Engineer: The target is acylphosphatase from Burkholderia ambifaria: MSRNELDERIETYYVRVRGVVQGVGFRHATVREAHALKLRGWVANLEDGSVEAMIQGPGAQIDRMLAWLRHGPPAARVTEVTFEERLIERRFDRFQQQ

The starting nanobody, numbered sequentially along the chain, is: QVQLVESGGGLVQPGGSLRLSCVASGFRLSGFPFRYIGWFRQAPGKEREGLSRISLGSDSTTSYSDSVKGRFTISRDNAKNTVYLQMNSLKPEDTAVYYCARSAALARSWSSFRYWGQGTQVTVSS

A model of the two together, with the target as the first chain:
């Protein structure tokens, strides 16, 4: 049973993903998963080899995305995912690779 | 609409018991494995205080504040989409409006609860 229309509150999280996560299609796969979940925000590589993201959307879709990020695409080896809620008023209008 | 509705409050004598219910609608408790449901209370003129919380993940990890540990028990029933607070050995100091709330993902503190019910009054008086 779909409940997507029943969780109306939009939440925003900053996420950091560590491991073997650059050069393995991680950002591209993140964009595809975010689009499938109808989440907004962005994903980017950091100079220390980690991936960072901002994800915004309904709480149910956020939890599904966080679970996905713990594994990533097949070529990735995720060792740690950390995340923190950001209490912001801004609404992103898409999900982009940066 | 995401809603949490508290019930089961009322007037009770010192030493008595009450069981509060927090019924979720608009979401399934089992669909939010990174979240907690917590119980809070606020007495007149005081700050709202966290009492107990239960993880919505598979382990159902619980924690309690020192003020209620040993007297209150939090539990959940996913089939009824409900979290309970069993309150025993009630004291006049337990008089307050009781609220339940859902946390942000992986909340670290009582200040990270976001979706609140409207509250139910508990009055403990001889």
């Amino acid at each position: 049973m779909s409940r997507n229309e029943l969780d109306e509150r939009i939440e925003t999280y900053y996420v950091r993903v560590r491991g073997v996560v650059q050069g393995v299609g991680f950002r591209h796969a993140t964009v595809r998963e975010a689009h499938a979940l109808k989440l907004r925000g962005w994903v980017a590589n950091l100079e220390d080899g980690s991936v960072e993201a901002m994800i915004q959307g309904p709480g149910a879709q956020i939890d599904r995305m966080l679970a996905w990020l713990r594994h990533g695409p097949p070529a990735a080896r995720v060792t740690e995912v950390t995340f923190e809620e950001r209490l912001i008023e801004r609404r992103f209008d898409r999900f982009q690779q940066q | 609409q995401v809603q949490l509705v508290e019930s089961g409050g009322g007037l009770v004598q010192p030493g008595g018991s009450l069981r509060l219910s927090c019924v979720a609608s608009g979401f399934r408790l089992s669909g939010f494995p990174f979240r907690y449901i917590g119980w809070f209370r606020q007495a007149p003129g005081k700050e709202r205080e966290g009492l107990s919380r239960i993880s919505l993940g598979s382990d159902s990890t619980t924690s309690y504040s020192d003020s209620v540990k040993g007297r209150f028990t939090i539990s959940r029933d996913n089939a009824k989409n409900t979290v309970y607070l069993q309150m025993n050995s009630l004291k006049p100091e337990d008089t307050a409006v009781y609220y339940c709330a859902r946390s942000a993902a992986l909340a670290r503190s009582w200040s990270s609860f976001r979706y609140w019910g409207q509250g139910t009054q508990v009055t403990v008086s001889s």

Analyst: Every structure and outcome here comes from computational prediction, and none from measurement.

Engineer: The first design makes P33Y and A104Y in the binder. Pro33 in CDR1 grazes target Asp63, and Ala104 in CDR3 rests against target Glu85. What happens?

Analyst: It is predicted to bind far worse than the start, which remains the working design. No reliable binding pose emerges. The tyrosines may crowd the interface, but their effects cannot be separated.

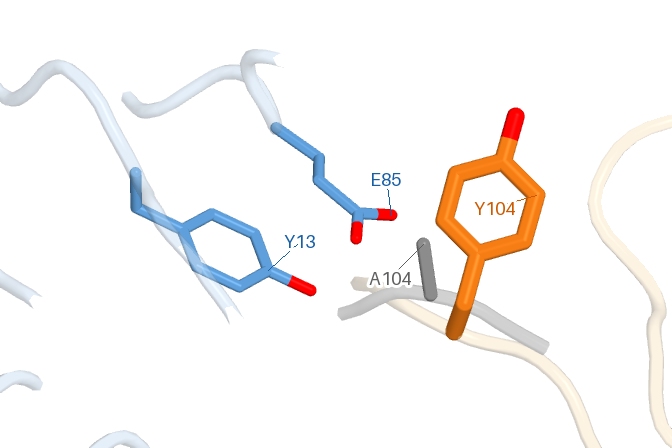
A104Y beside target Tyr13 and Glu85, with the old side chain in gray, the new one in orange and target residues in blue. Each close-up shows one of several predicted models, with close polar atoms joined by dashes; a bond that most other predictions lack is treated as absent in the text.

Engineer: What about R114D? Arg114 in CDR3 forms a salt bridge with target Glu85 and lies against target Leu87.

Analyst: That is a large predicted loss, with no dependable placement of the binder. Aspartate would put a negative charge near the target's glutamate, probably turning attraction into repulsion.

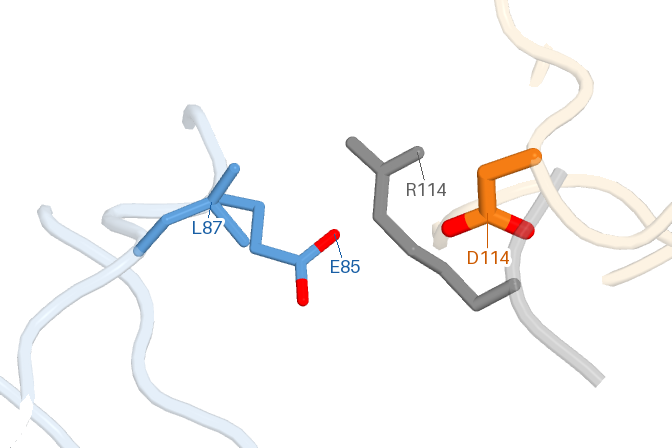
R114D with target Glu85 and Leu87.

Engineer: And R35K with R114I? Arg35 in CDR1 makes salt bridges to target Glu11 and Asp63 and a hydrogen bond to the backbone of target Gly59. Binder Arg114 meets target Glu85 and Leu87.

Analyst: The pair ranks far worse, and its pose is uncertain. Isoleucine cannot form a salt bridge, and lysine may not reach all of arginine's partners, so either edit could be responsible.

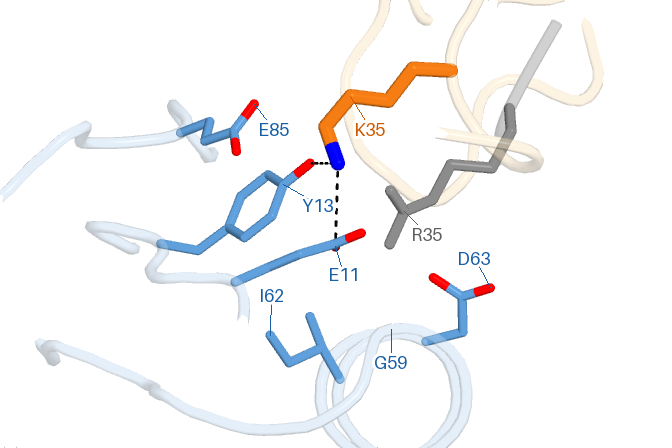
R35K among target Glu11, Gly59, Asp63 and Glu85.

Engineer: How does R35K do alone, at that junction of target Glu11, Asp63 and Gly59?

Analyst: It is expected to reduce affinity sharply, leaving no trustworthy pose. Positive charge is apparently not enough. Arginine's flat guanidinium group donates hydrogen bonds across a broad edge, which probably lets it join partners that lysine's compact amine cannot span.

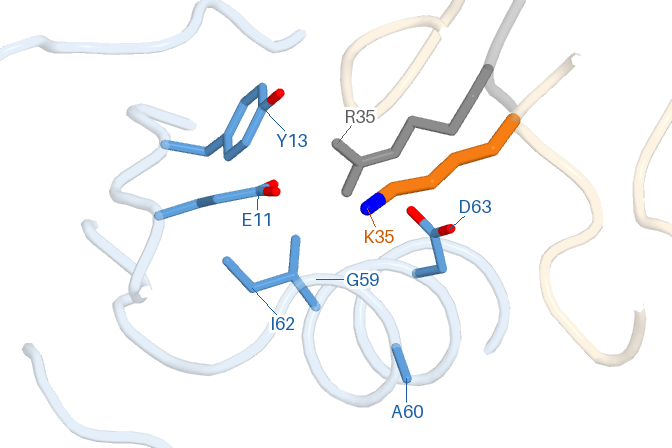
R35K with target Glu11, Tyr13, Gly59 and Asp63.

Engineer: Take F32E with P33R in CDR1. Binder Phe32 covers target Gly59 and Ala60, while binder Pro33 just brushes target Asp63.

Analyst: This is expected to be a much weaker binder, and its contacts cannot be assigned. Glycine and alanine offer a shallow helical surface that probably suits a ring better than a carboxylate. Losing proline might also loosen the loop.

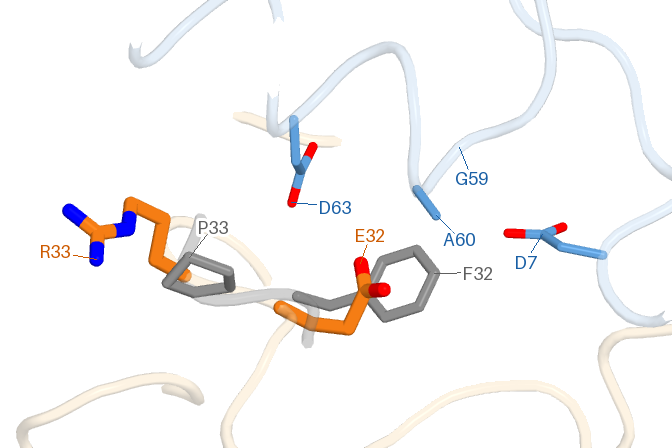
F32E and P33R laid onto the earlier design's pose, near target Gly59, Ala60 and Asp63.

Engineer: What of R35W with R114S? These replace the binder arginine that holds target Glu11, Asp63 and Gly59, and the one paired with target Glu85.

Analyst: The predicted loss is large, and the binder finds no clear position. Neither tryptophan nor serine can offset the acidic surface, although the paired edits leave each one's share unknown.

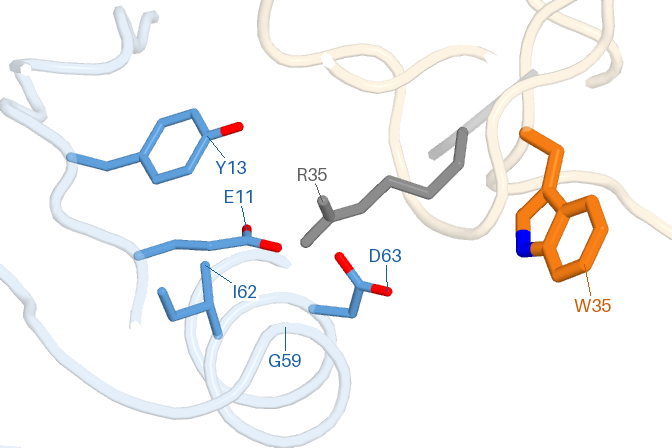
R35W with target Glu11, Tyr13, Gly59 and Asp63.

Engineer: Next come A105V and Y115K in CDR3. Binder Ala105 has a backbone hydrogen bond to target Tyr13 and nestles against that residue and target Phe83. Binder Tyr115 leans on target Arg9 and hydrogen-bonds to target Glu11.

Analyst: The design ranks far worse, without a credible pose. Lysine may be repelled by target Arg9, or valine, which branches close to the backbone, may disturb the bond to target Tyr13. Neither cause is isolated.

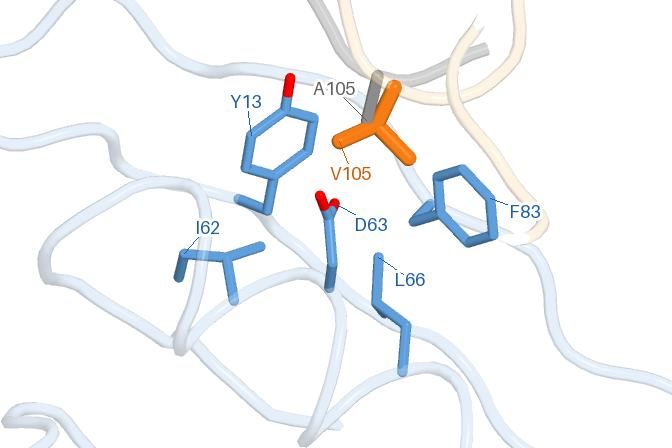
A105V with target Tyr13, Leu66 and Phe83.

Engineer: How about A105S with R114K? The binder's alanine sits against target Tyr13 and Phe83, and its arginine against target Glu85 and Leu87.

Analyst: Together they are expected to reduce affinity greatly, and the binding mode is unresolved. Serine may bring an unsatisfied hydroxyl into a nonpolar spot, while the shorter lysine may pair less well with target Glu85.

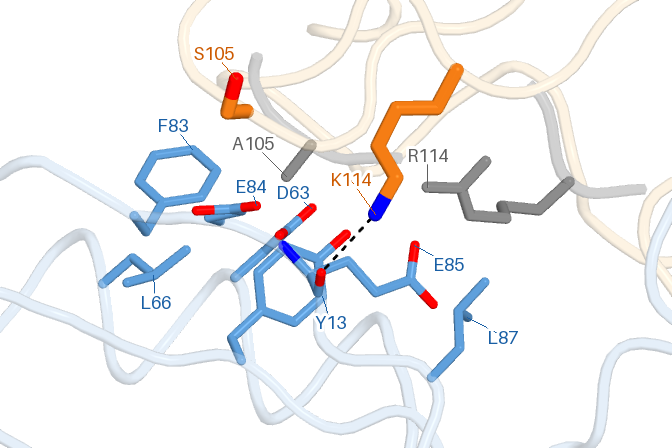
A105S and R114K with target Tyr13, Phe83, Glu85 and Leu87.

Engineer: And R28S with A105L? Arg28 in CDR1 has no consistent target partner, and binder Ala105 again starts beside target Tyr13 and Phe83.

Analyst: Predicted binding is about the same, so neither edit is kept. Binder Leu105 retains the backbone bond and both aromatic neighbours and also reaches target Leu66, while binder Arg35 gains packing against target Asp63. There appears to be room for leucine, so size alone is unlikely to explain the result for the valine design. The added contacts bring no evident net benefit.

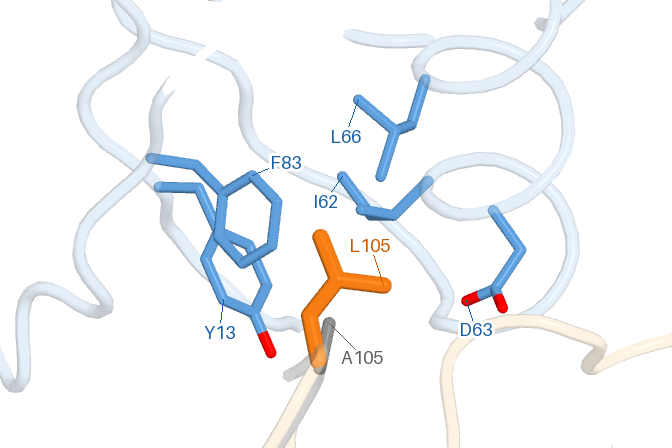
A105L with target Tyr13, Leu66 and Phe83.

Engineer: What does R35L do, where the binder's arginine links target Glu11, Asp63 and the Gly59 backbone?

Analyst: It is predicted to bind much worse, with no settled pose. Leucine's side chain has neither charge nor hydrogen-bond donors, so it would probably leave those polar groups without a partner.

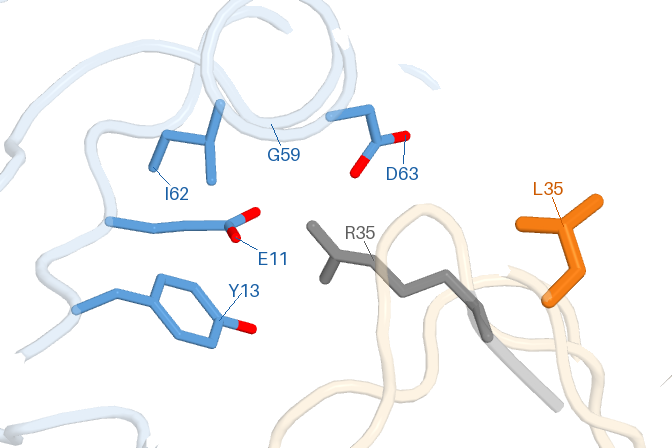
R35L with target Glu11, Gly59 and Asp63.

Engineer: Consider A107G with R114G in CDR3. Binder Ala107 makes no lasting contact, whereas binder Arg114 engages target Glu85 and Leu87.

Analyst: This ranks far worse, and the placement is too uncertain to read. Losing the salt bridge is a plausible cause, in line with the other designs lacking binder Arg114, but the glycines could also make the loop too flexible.

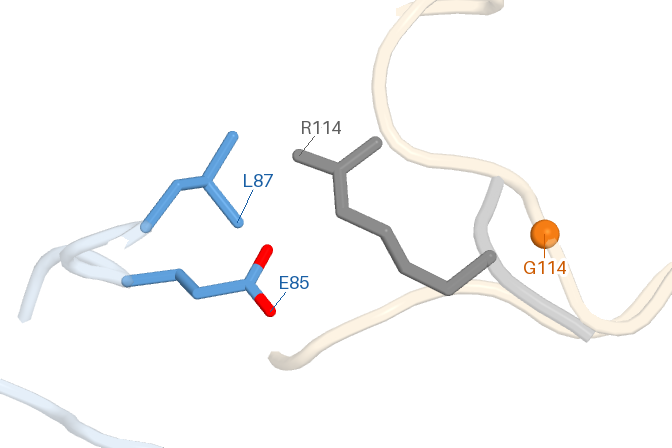
R114G laid onto the earlier design's pose, with target Glu85 and Leu87.

Engineer: What about A104L alone, where the binder's alanine touches target Glu85?

Analyst: It is expected to be a weaker binder, again lacking a reliable pose. A methyl group may be about all that fits against this target strand, which would also agree with the earlier design containing A104Y.

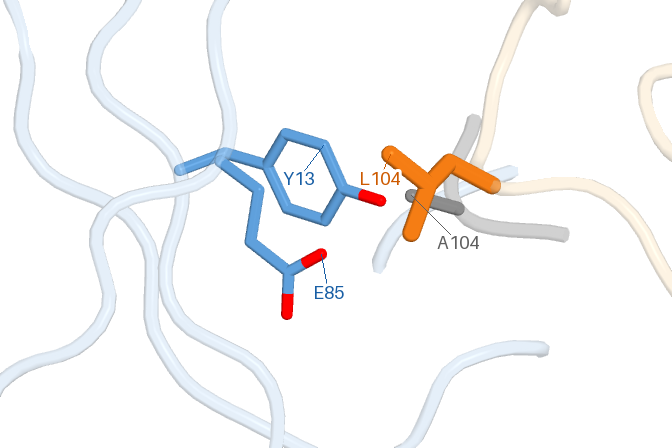
A104L with target Tyr13 and Glu85.

Engineer: And F32N, replacing the binder ring that lies over target Gly59 and Ala60?

Analyst: That gives a large predicted loss and no well-defined complex. Asparagine is smaller and polar, and probably cannot cover the helix surface as phenylalanine does.

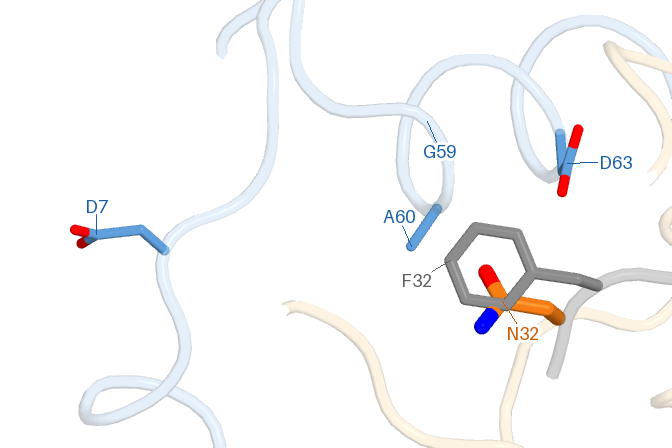
F32N with target Asp7, Gly59, Ala60 and Asp63.

Engineer: How does G31D fare? Gly31 in CDR1 makes only a glancing contact with target Asp63.

Analyst: It is expected to enhance affinity greatly, and it becomes the working design. Binder Asp31 only skims target Ala60 and Asp63, so the contacts do not explain the gain, especially with another acid nearby. Replacing a flexible glycine might steady CDR1 in a useful shape, but that is conjecture.

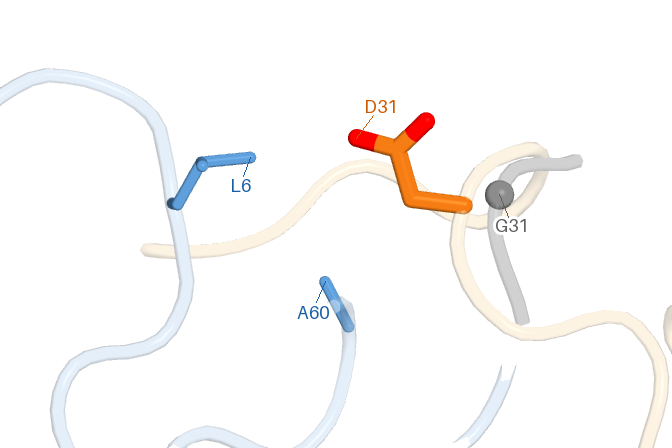
G31D with target Leu6 and Ala60.

Engineer: With G31D carried forward, what does F32Y do? Binder Phe32 still rests on target Gly59 and Ala60.

Analyst: It ranks worse than the working design and is set aside. Binder Tyr32 keeps those contacts and adds a hydrogen bond to the backbone of target Ala60. However, the pose shifts, and binder Arg114 comes close to target Arg9. Repulsion between these positive charges may outweigh the new bond.

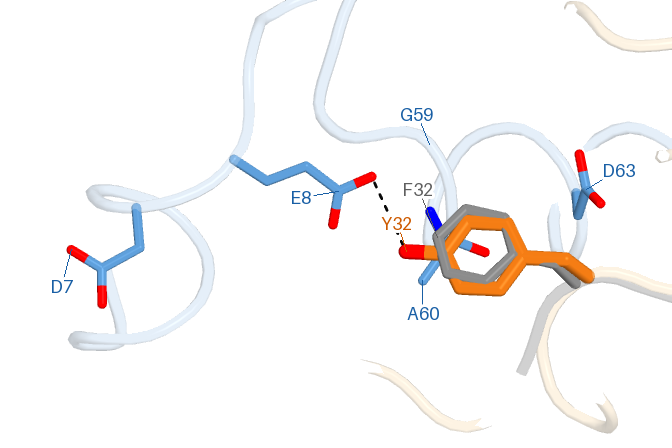
F32Y with target Gly59, Ala60 and Asp63.

Engineer: What about R35F? In the working design, binder Arg35 bridges target Glu11 and Asp63, lies against the latter, and hydrogen-bonds to target Tyr13 and the Gly59 backbone.

Analyst: It is predicted to bind far worse, and no convincing pose remains. A phenyl ring supplies bulk without any of those polar links. As with lysine, tryptophan and leucine, the likely problem is the missing guanidinium group.

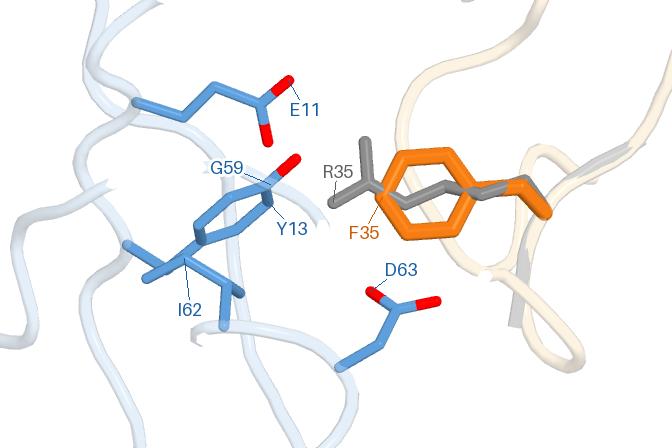
R35F laid onto the earlier design's pose, with target Glu11, Tyr13, Gly59 and Asp63.

Engineer: And S112Q? Ser112 in CDR3 has no persistent contact with the target.

Analyst: Expected affinity is essentially unchanged, and the working design keeps serine. Binder Gln112 finds no regular partner either, which probably explains the tolerance. The contact between the binder's framework Val2 and target Asp7 disappears at no apparent cost.

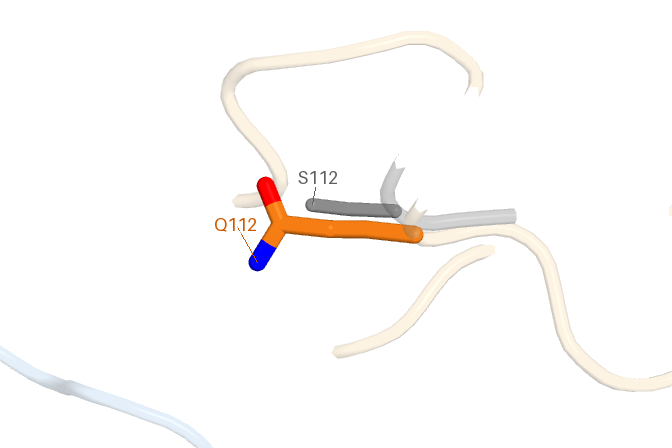
S112Q, with no target residue near enough to be drawn.

Engineer: Suppose F32Y comes with R108T. Binder Phe32 sits on target Gly59 and Ala60, and Arg108 in CDR3 has no stable target partner.

Analyst: That is a predicted loss, so the working design stands. Binder Tyr32 stays on the same patch and hydrogen-bonds to target Glu8, and the backbones of binder Gln1 and target Leu6 form a hydrogen bond. Meanwhile, binder Val2 leaves target Asp7, and binder Tyr115 loses its bond to target Glu11. The exchange may be unfavorable, but F32Y ranks worse alone too, so R108T cannot be singled out.

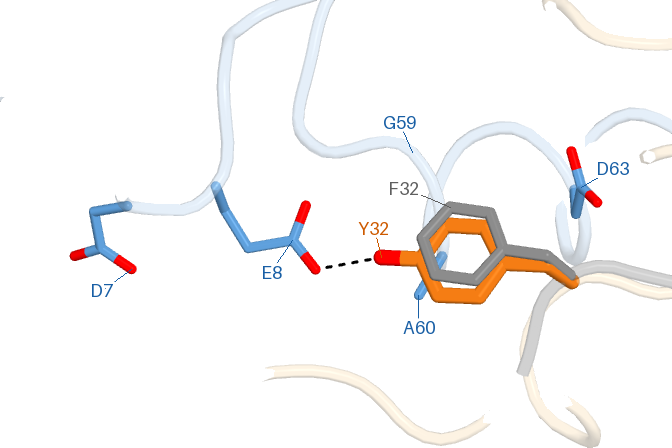
F32Y with target Asp7, Glu8, Gly59 and Ala60.

Engineer: And F32Y with L106G? Binder Phe32 contacts target Gly59 and Ala60, while Leu106 in CDR3 presses against target Phe83.

Analyst: This is predicted to bind better, and both edits enter the working design. Binder Tyr32 keeps the ring's contacts, while binder Gly106 hardly reaches target Phe83. Because F32Y alone ranks worse on the same background, L106G appears to make the difference, at least alongside tyrosine. Reduced contact does not explain a gain, though glycine might let CDR3 settle more comfortably.

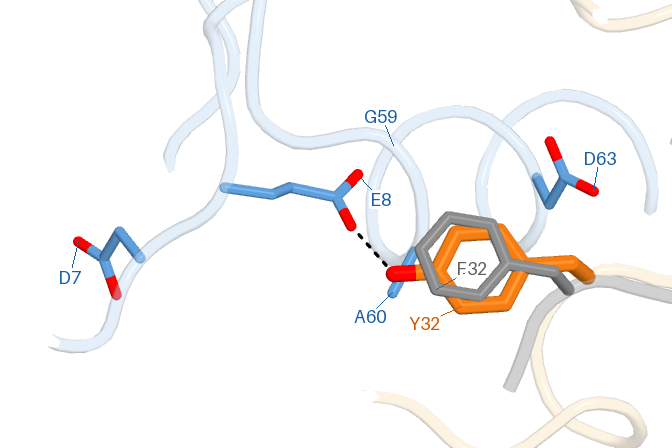
F32Y with target Glu8, Gly59, Ala60 and Asp63.

Engineer: Which design comes out best overall?

Analyst: The one carrying G31D, F32Y and L106G, which ranks far better than the start and has a confidently predicted interface. Its sequence is: QVQLVESGGGLVQPGGSLRLSCVASGFRLSDYPFRYIGWFRQAPGKEREGLSRISLGSDSTTSYSDSVKGRFTISRDNAKNTVYLQMNSLKPEDTAVYYCARSAAGARSWSSFRYWGQGTQVTVSS

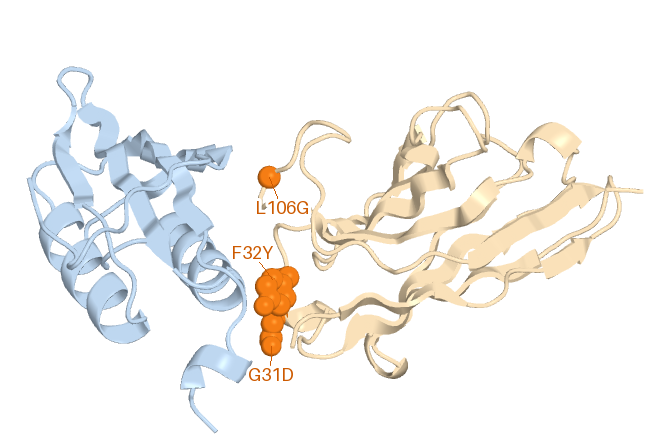
The whole final complex, with the target in pale blue, the binder in pale orange and the side chains that differ from the start as orange spheres.

Engineer: What does this target want from a binder?

Analyst: The predictions favor arginines facing its acidic residues. Binder Arg35 joins target Glu11, Asp63, Tyr13 and the Gly59 backbone, and even lysine is a poor substitute. Binder Arg114 pairs with target Glu85, and every design replacing it ranks far worse, although only aspartate is tried alone. Binder Arg102 also pairs with target Glu11, but is never varied.

Around these charges, the predictions favor an aromatic ring at binder position 32, over target Gly59 and Ala60, with tyrosine coming out ahead only alongside L106G. Binder Pro33 rests on target Asp63, and the unedited binder Phe34 spreads across target Asp63, Leu66, Ala67, Arg70 and Phe83. In CDR3, position 104 seems best kept small beside target Glu85. Binder position 105 supplies a backbone bond to target Tyr13 and appears to accept alanine or leucine, while binder Tyr115 lies against target Arg9.

The edits to avoid are those that remove the arginines at binder positions 35 and 114, put a small polar residue at 32 or add bulk at 104. The predicted gains involve binder Asp31 and Gly106, which scarcely meet the target, so loop positions at the edge of the interface deserve attention, and extra contacts alone are no assurance of better predicted binding.